The binder covers a mixed surface on the ParB/Sulfiredoxin domain-containing protein of Enterococcus asini, where nonpolar side chains from neighbouring helices lie between an acidic loop and a set of lysines and glutamines.

Target sequence: MKLPLKELQPSQLYLSQDKVQKVISWYDSSPMTPIFVRKFANCEGWVITDGHTRAFVASLKGATTIPVQLDEEDYSDAVIKLYEQCIDWCREESISQVSDLATRQLLQKDYQVFWIDRCQKQLS

Starting minibinder, 66 residues: QNVDLEKLKKLLPIMILFIMRQYFDDDGGSPDVIRLKELFYKWKDSGSEEDFKEFEKLFYELVKKQ

All structures here are predicted, and each outcome is computed from the modelled interface rather than measured.

The first variant is Gln66Ser, at the binder's C-terminus, where glutamine lies against target Gln108 and hydrogen-bonds to it. Predicted binding is essentially unchanged, and the starting design remains the running best. The shorter serine hardly reaches Gln108, which suggests that this bond contributes little.

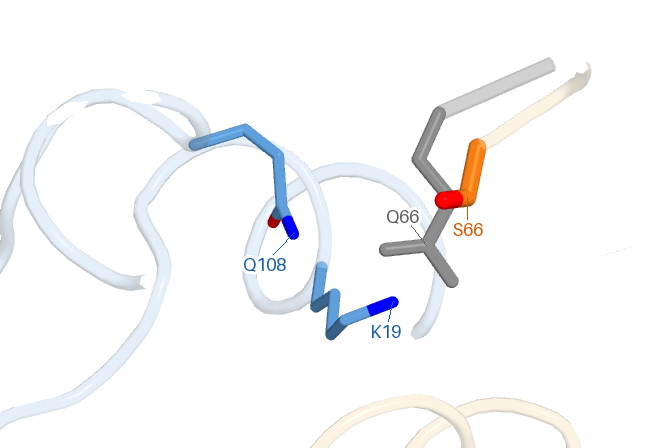
Gln66Ser with target Lys19 and Gln108; close-ups show the old side chain in gray, the new one in orange and target residues in blue. In every panel, a dashed line is a polar contact in that particular model; a bond that most other predictions lack is treated as absent in the text.

Arg21Asn and Asp25His replace two charged binder residues. Arg21, in helix 2, forms salt bridges with target Asp50 and Asp71 and a hydrogen bond to Tyr75, while loop residue Asp25 pairs with target Lys19 but sits near the like-charged Asp50. The result is a predicted loss. The binder cannot be placed reliably; losing the arginine's salt bridges is a plausible cause, though neither replacement is tested alone.

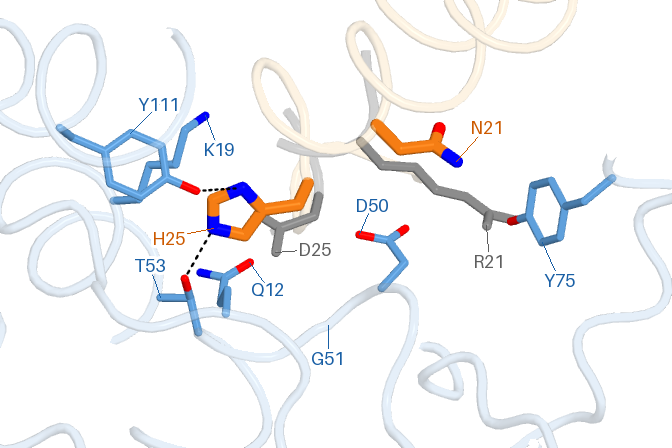
Arg21Asn and Asp25His near target Lys19, Asp50 and Tyr75.

Lys44Arg changes a helix 3 residue that forms a salt bridge with target Glu73. There is no predicted gain or loss, so lysine stays. Arginine makes the same bridge, and either positive side chain appears to serve.

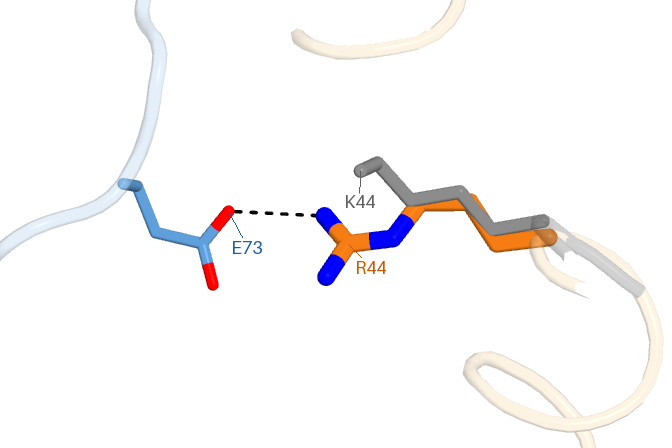
Lys44Arg beside target Glu73.

Leu12Lys alters a loop residue touching target Ala78 and Leu123, and Asp25Leu removes the charge between target Lys19 and Asp50. The prediction is level with the running best, and neither is kept. Lys12 finds no stable partner and binder Arg21 loses its bridge to Asp50, but Leu25 makes a backbone hydrogen bond with target Arg54, and binder Tyr23 and Asp26 gain bonds to target Gln112 and Gly51. These changes may offset one another.

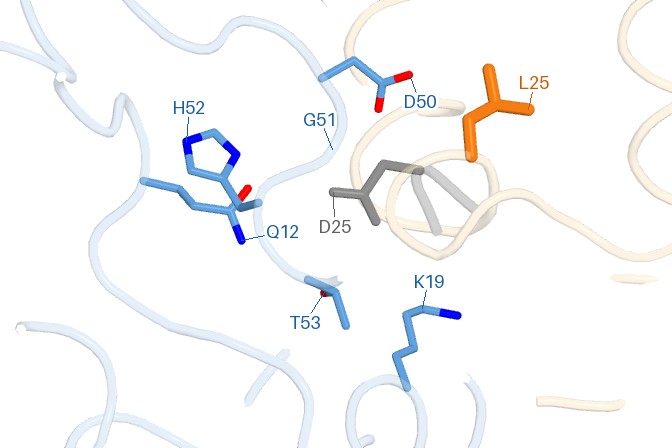
Asp25Leu among target Lys19, Asp50 and Thr53.

Gly28Pro falls in the loop after helix 2, where glycine only grazes target Trp26 and Thr33. It brings a predicted gain and becomes the running best. Proline rests against target Thr33 and Arg54, while binder Met15 shifts from target Leu82 to Val79 and binder Ile19 reaches Leu123. The ring probably both adds contact surface and steadies the loop.

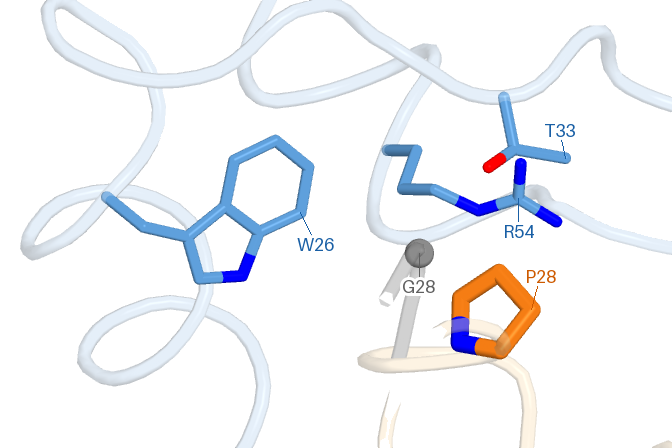
Gly28Pro with target Trp26, Thr33 and Arg54.

Phe18Pro comes with Lys44Gln. Phe18, in helix 2, nestles among target Leu82, Tyr83 and Cys119, whereas Lys44 makes only marginal contact with Glu73 in the running best. A large predicted loss follows, with no dependable model of the complex. Proline removes the aromatic ring and a backbone hydrogen-bond donor within the helix, making it the likelier cause.

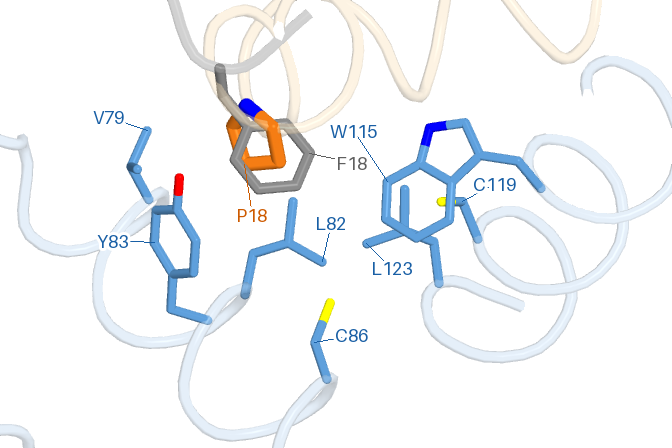
Phe18Pro facing target Leu82, Tyr83 and Cys119.

Ile19Leu changes a helix 2 residue lying against target Gln120 and Leu123. It is paired with Asp25Tyr, at an aspartate that now hydrogen-bonds to target Thr53 and, through backbone, Arg54. The pair gives a predicted loss. The binder's position is uncertain, so contacts cannot say whether tyrosine's bulk or leucine's different branching is responsible.

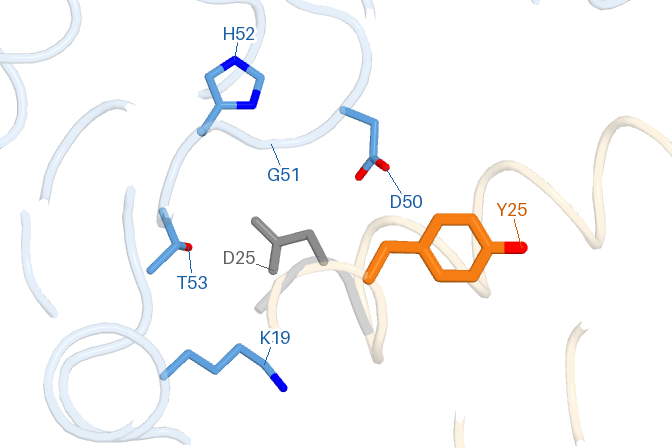
Asp25Tyr near target Lys19, Asp50 and Thr53.

Ile14Phe enlarges a helix 2 side chain that touches target Glu73, Tyr75 and Val79. This is a predicted loss. The ring meets Glu73, Asp74 and Tyr75, and both it and binder Met15 are out of contact with Val79. A large nonpolar group seems poorly suited to this acidic loop.

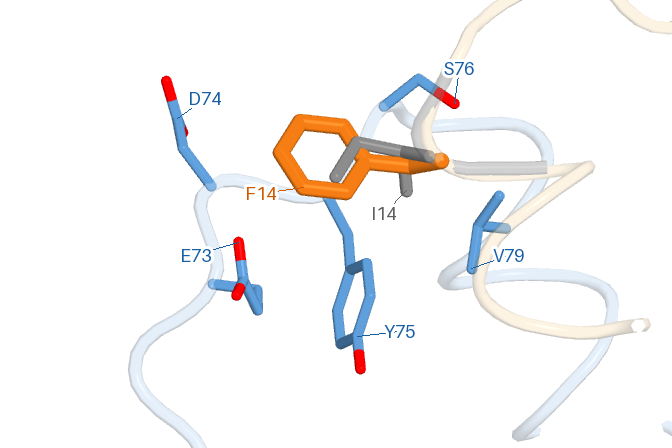
Ile14Phe beside target Glu73, Asp74, Tyr75 and Val79.

Tyr41Ile replaces the helix 3 tyrosine that hydrogen-bonds to target Glu73. The variant shows a predicted loss. Isoleucine holds no consistent contact with the target, presumably because it has neither the reach nor the hydroxyl to engage the carboxylate.

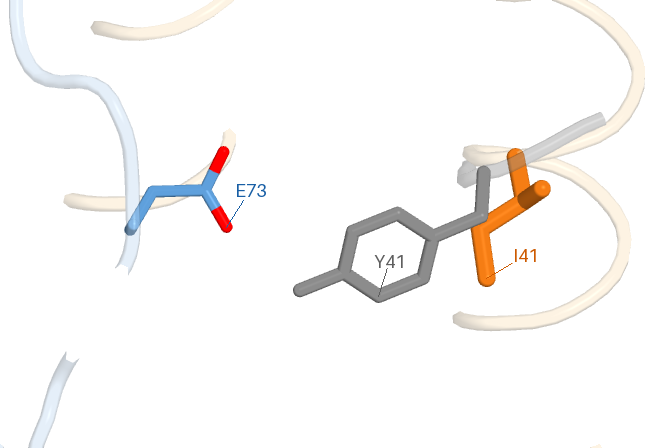
Tyr41Ile with target Glu73.

Ile14Ser puts a small polar residue where isoleucine meets target Glu73, Tyr75 and Val79. The outcome is a predicted gain, and Ser14 joins Pro28 in the running best. Serine keeps the Tyr75 contact and hydrogen-bonds to both the backbone and the side chain of target Ser76. It likely satisfies polar groups that isoleucine and phenylalanine cannot.

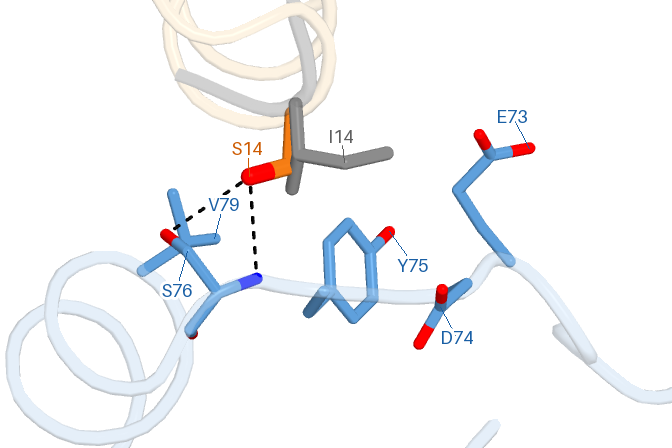
Ile14Ser beside target Tyr75, Ser76 and Val79.

Met15Ala shortens a helix 2 residue in contact with target Val79 and Leu123. Predicted binding stays about the same, and methionine is retained. Alanine gives up Val79 but still touches Leu123, so the long side chain appears dispensable.

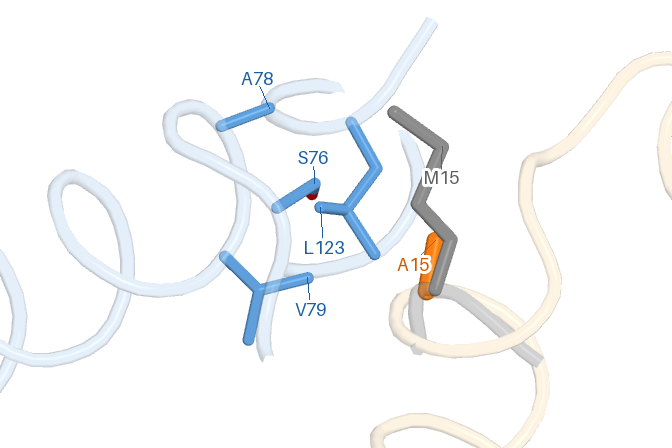
Met15Ala with target Ala78, Val79 and Leu123.

Phe18Met exchanges the ring set against target Leu82, Tyr83 and Cys119, while Asp27Phe changes a loop residue that just brushes target Trp26. Together they produce a predicted loss. Phe27 gains contact with target Lys22 and Trp26, but Met18 trades Cys119 for Val79, and binder Gln22 loses its hydrogen bond to target Trp115. Flexible methionine may fill the site less well than a flat ring.

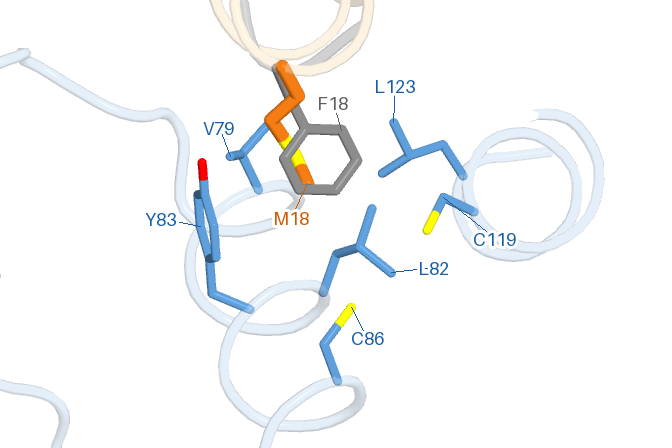
Phe18Met among target Val79, Leu82, Tyr83 and Cys119.

Leu17Phe and Phe18Leu swap neighbours in helix 2, where Leu17 leans on target Glu73 and Phe18 spans Leu82, Tyr83 and Cys119. The predicted loss is large. Phe17 adds target Tyr75, but Leu18 falls short of Cys119, and binder Gln22 loses its bonds to target Tyr111 and Trp115. A ring at position 17 apparently cannot stand in for one at 18.

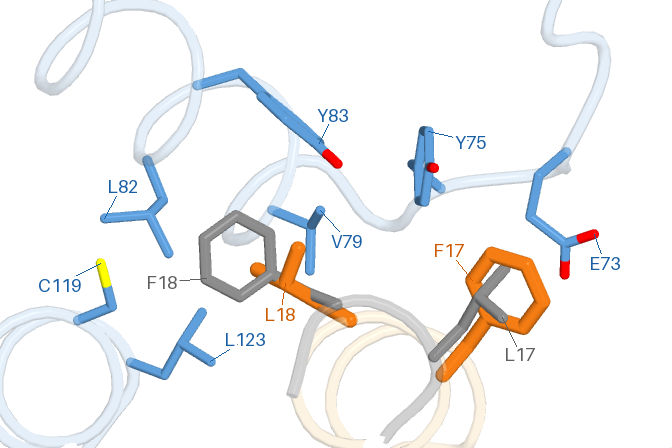
Leu17Phe and Phe18Leu with target Glu73, Tyr75, Leu82, Tyr83 and Cys119.

Ser14Thr and Phe18Ile place β-branched residues at the serine bonded to target Ser76 and at the ring touching Leu82, Tyr83 and Cys119. This variant also suffers a large predicted loss. Thr14 keeps only target Tyr75, Ile18 contacts Tyr75, Val79 and Tyr83, and the bond from binder Gln22 to target Trp115 disappears again. Branching close to the backbone may unseat the helix, though the two effects cannot be separated.

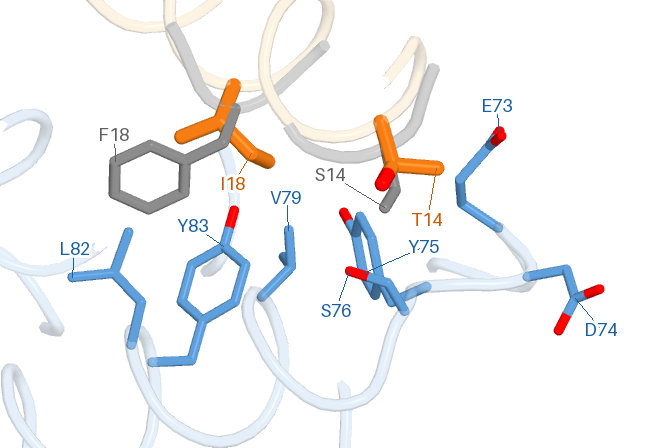
Ser14Thr and Phe18Ile near target Tyr75, Ser76, Val79 and Tyr83.

Pro28Arg introduces a long, charged side chain where proline rests on target Thr33 and Arg54. It registers as a predicted loss. Arginine touches target Trp26 and hydrogen-bonds to Thr33 and the Pro31 backbone, yet binder Asp25 loses its bonds to the backbone of target His52 and Thr53. This fits the idea that proline helps by shaping the loop.

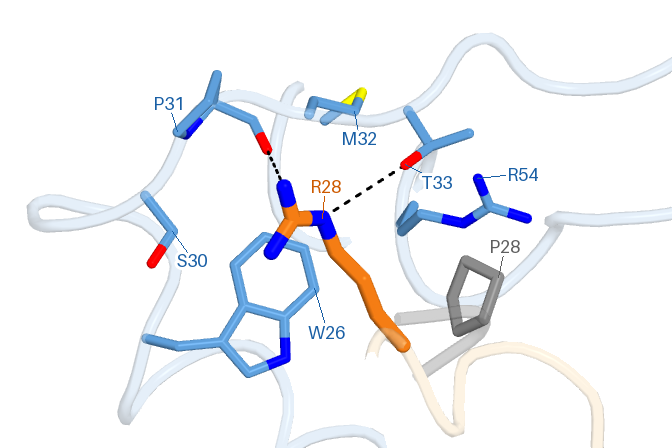
Pro28Arg with target Trp26, Pro31, Thr33 and Arg54.

Phe24Thr changes a loop residue at the fringe of target Lys19, and Gln66Asn shortens the side chain bonded to target Gln108. A predicted loss results. Thr24 remains peripheral, Asn66 scarcely meets Gln108, and binder Gln22 loses its backbone hydrogen bond with target Tyr111. Since serine is tolerated at position 66, Phe24 may be supporting the binder's own loop.

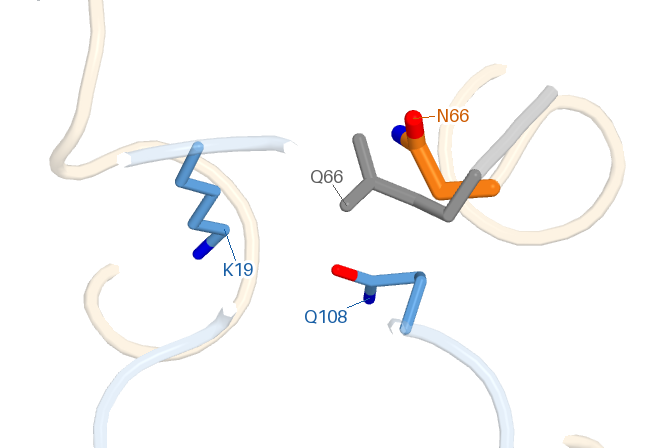
Gln66Asn with target Lys19 and Gln108.

Asp26Ser removes a negative charge from the loop where it lies against target Lys19 and Thr53. The effect is a predicted loss. Serine keeps Lys19 and gains a backbone hydrogen bond with target Trp26, but binder Asp25 parts from target His52 and binder Pro28 from Thr33. The aspartate probably helps seat the loop near the target's lysines.

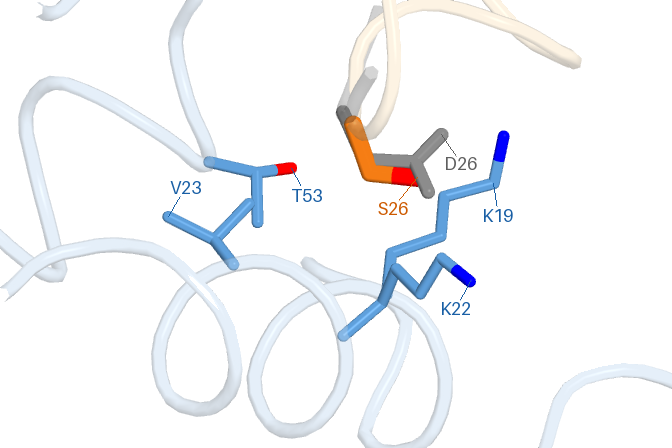
Asp26Ser among target Lys19, Lys22, Val23 and Thr53.

Leu12Gly and Ile16Val trim two binder residues: Leu12, just before helix 2, now only skims target Ser76, and Ile16, within that helix, has no lasting target contact. The pair yields a predicted gain and is carried forward. Neither new residue holds onto the target, but binder Leu11 takes over from Ile19 against target Leu123, and binder Met15 reaches Ala78. The benefit looks indirect, perhaps from glycine letting helix 1 settle differently, but neither replacement is isolated.

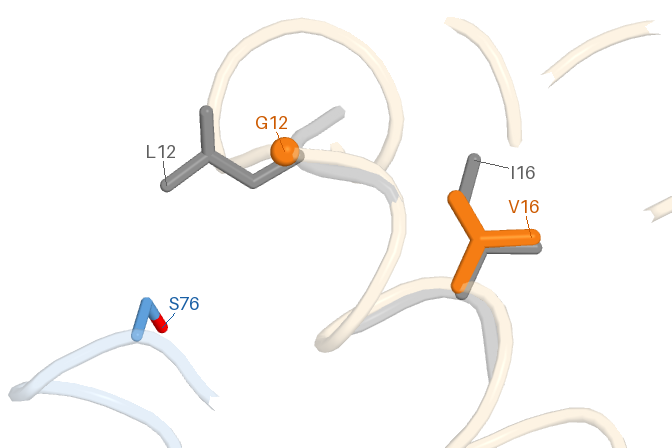
Leu12Gly and Ile16Val with target Ser76.

Met15Ala is combined with Tyr23Phe in helix 2. Met15 now touches target Ala78, Val79 and Leu123, while Tyr23 lies on target Gln112 and Ile116 and makes a backbone hydrogen bond with Lys19. A predicted gain makes this the running best. Phe23 preserves the tyrosine's contacts, Ala15 makes little contact, and binder Asn2 and Asp4 gain backbone hydrogen bonds with target Gln120. Met15Ala alone is neutral in an earlier background, which hints at a role for removing the hydroxyl, but the local contacts do not explain the gain.

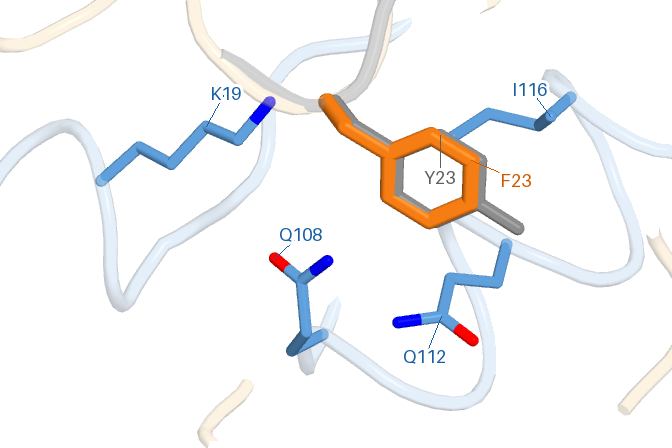
Tyr23Phe beside target Lys19, Gln112 and Ile116.

The best design overall carries Leu12Gly, Ile14Ser, Met15Ala, Ile16Val, Tyr23Phe and Gly28Pro. It shows a large predicted gain over the start, with a confidently modelled interface.

Final sequence: QNVDLEKLKKLGPSAVLFIMRQFFDDDPGSPDVIRLKELFYKWKDSGSEEDFKEFEKLFYELVKKQ

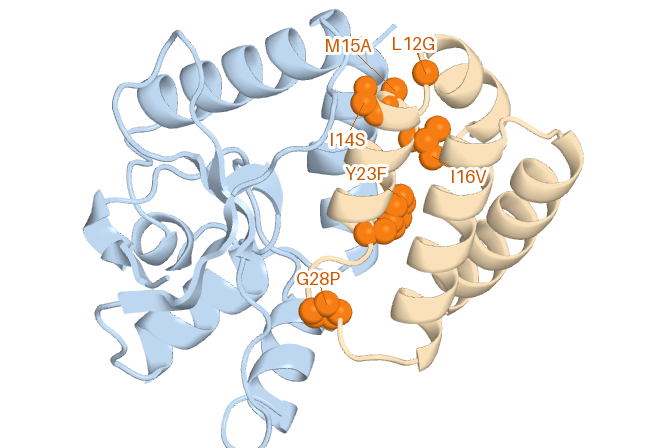
The final complex, with the target in pale blue, the binder in pale orange and side chains that differ from the start as orange spheres.

The predictions favor a binder built around helix 2, with phenylalanine at 18 against target Leu82, Tyr83 and Cys119, and a small hydrogen-bonding serine at 14 beside target Ser76. On the same helix, the best design keeps Arg21 for target Asp50 and Asp71, Gln22 for Tyr111 and Trp115, and an aromatic ring at 23 for Gln112 and Ile116. In the following loop, the predictions prefer Asp26 and a rigid Pro28, with Asp25 bonding to target His52 and Thr53. From helix 3, they favor tyrosine at 41 for target Glu73 and accept lysine or arginine at 44.

Binder positions 15 and 66 tolerate small side chains. The choices to avoid are a bulky ring at 14, serine at 26, arginine at 28 and isoleucine at 41. Every variant lacking Phe18, Arg21 or Phe24 also shows a predicted loss, although each carries a second replacement.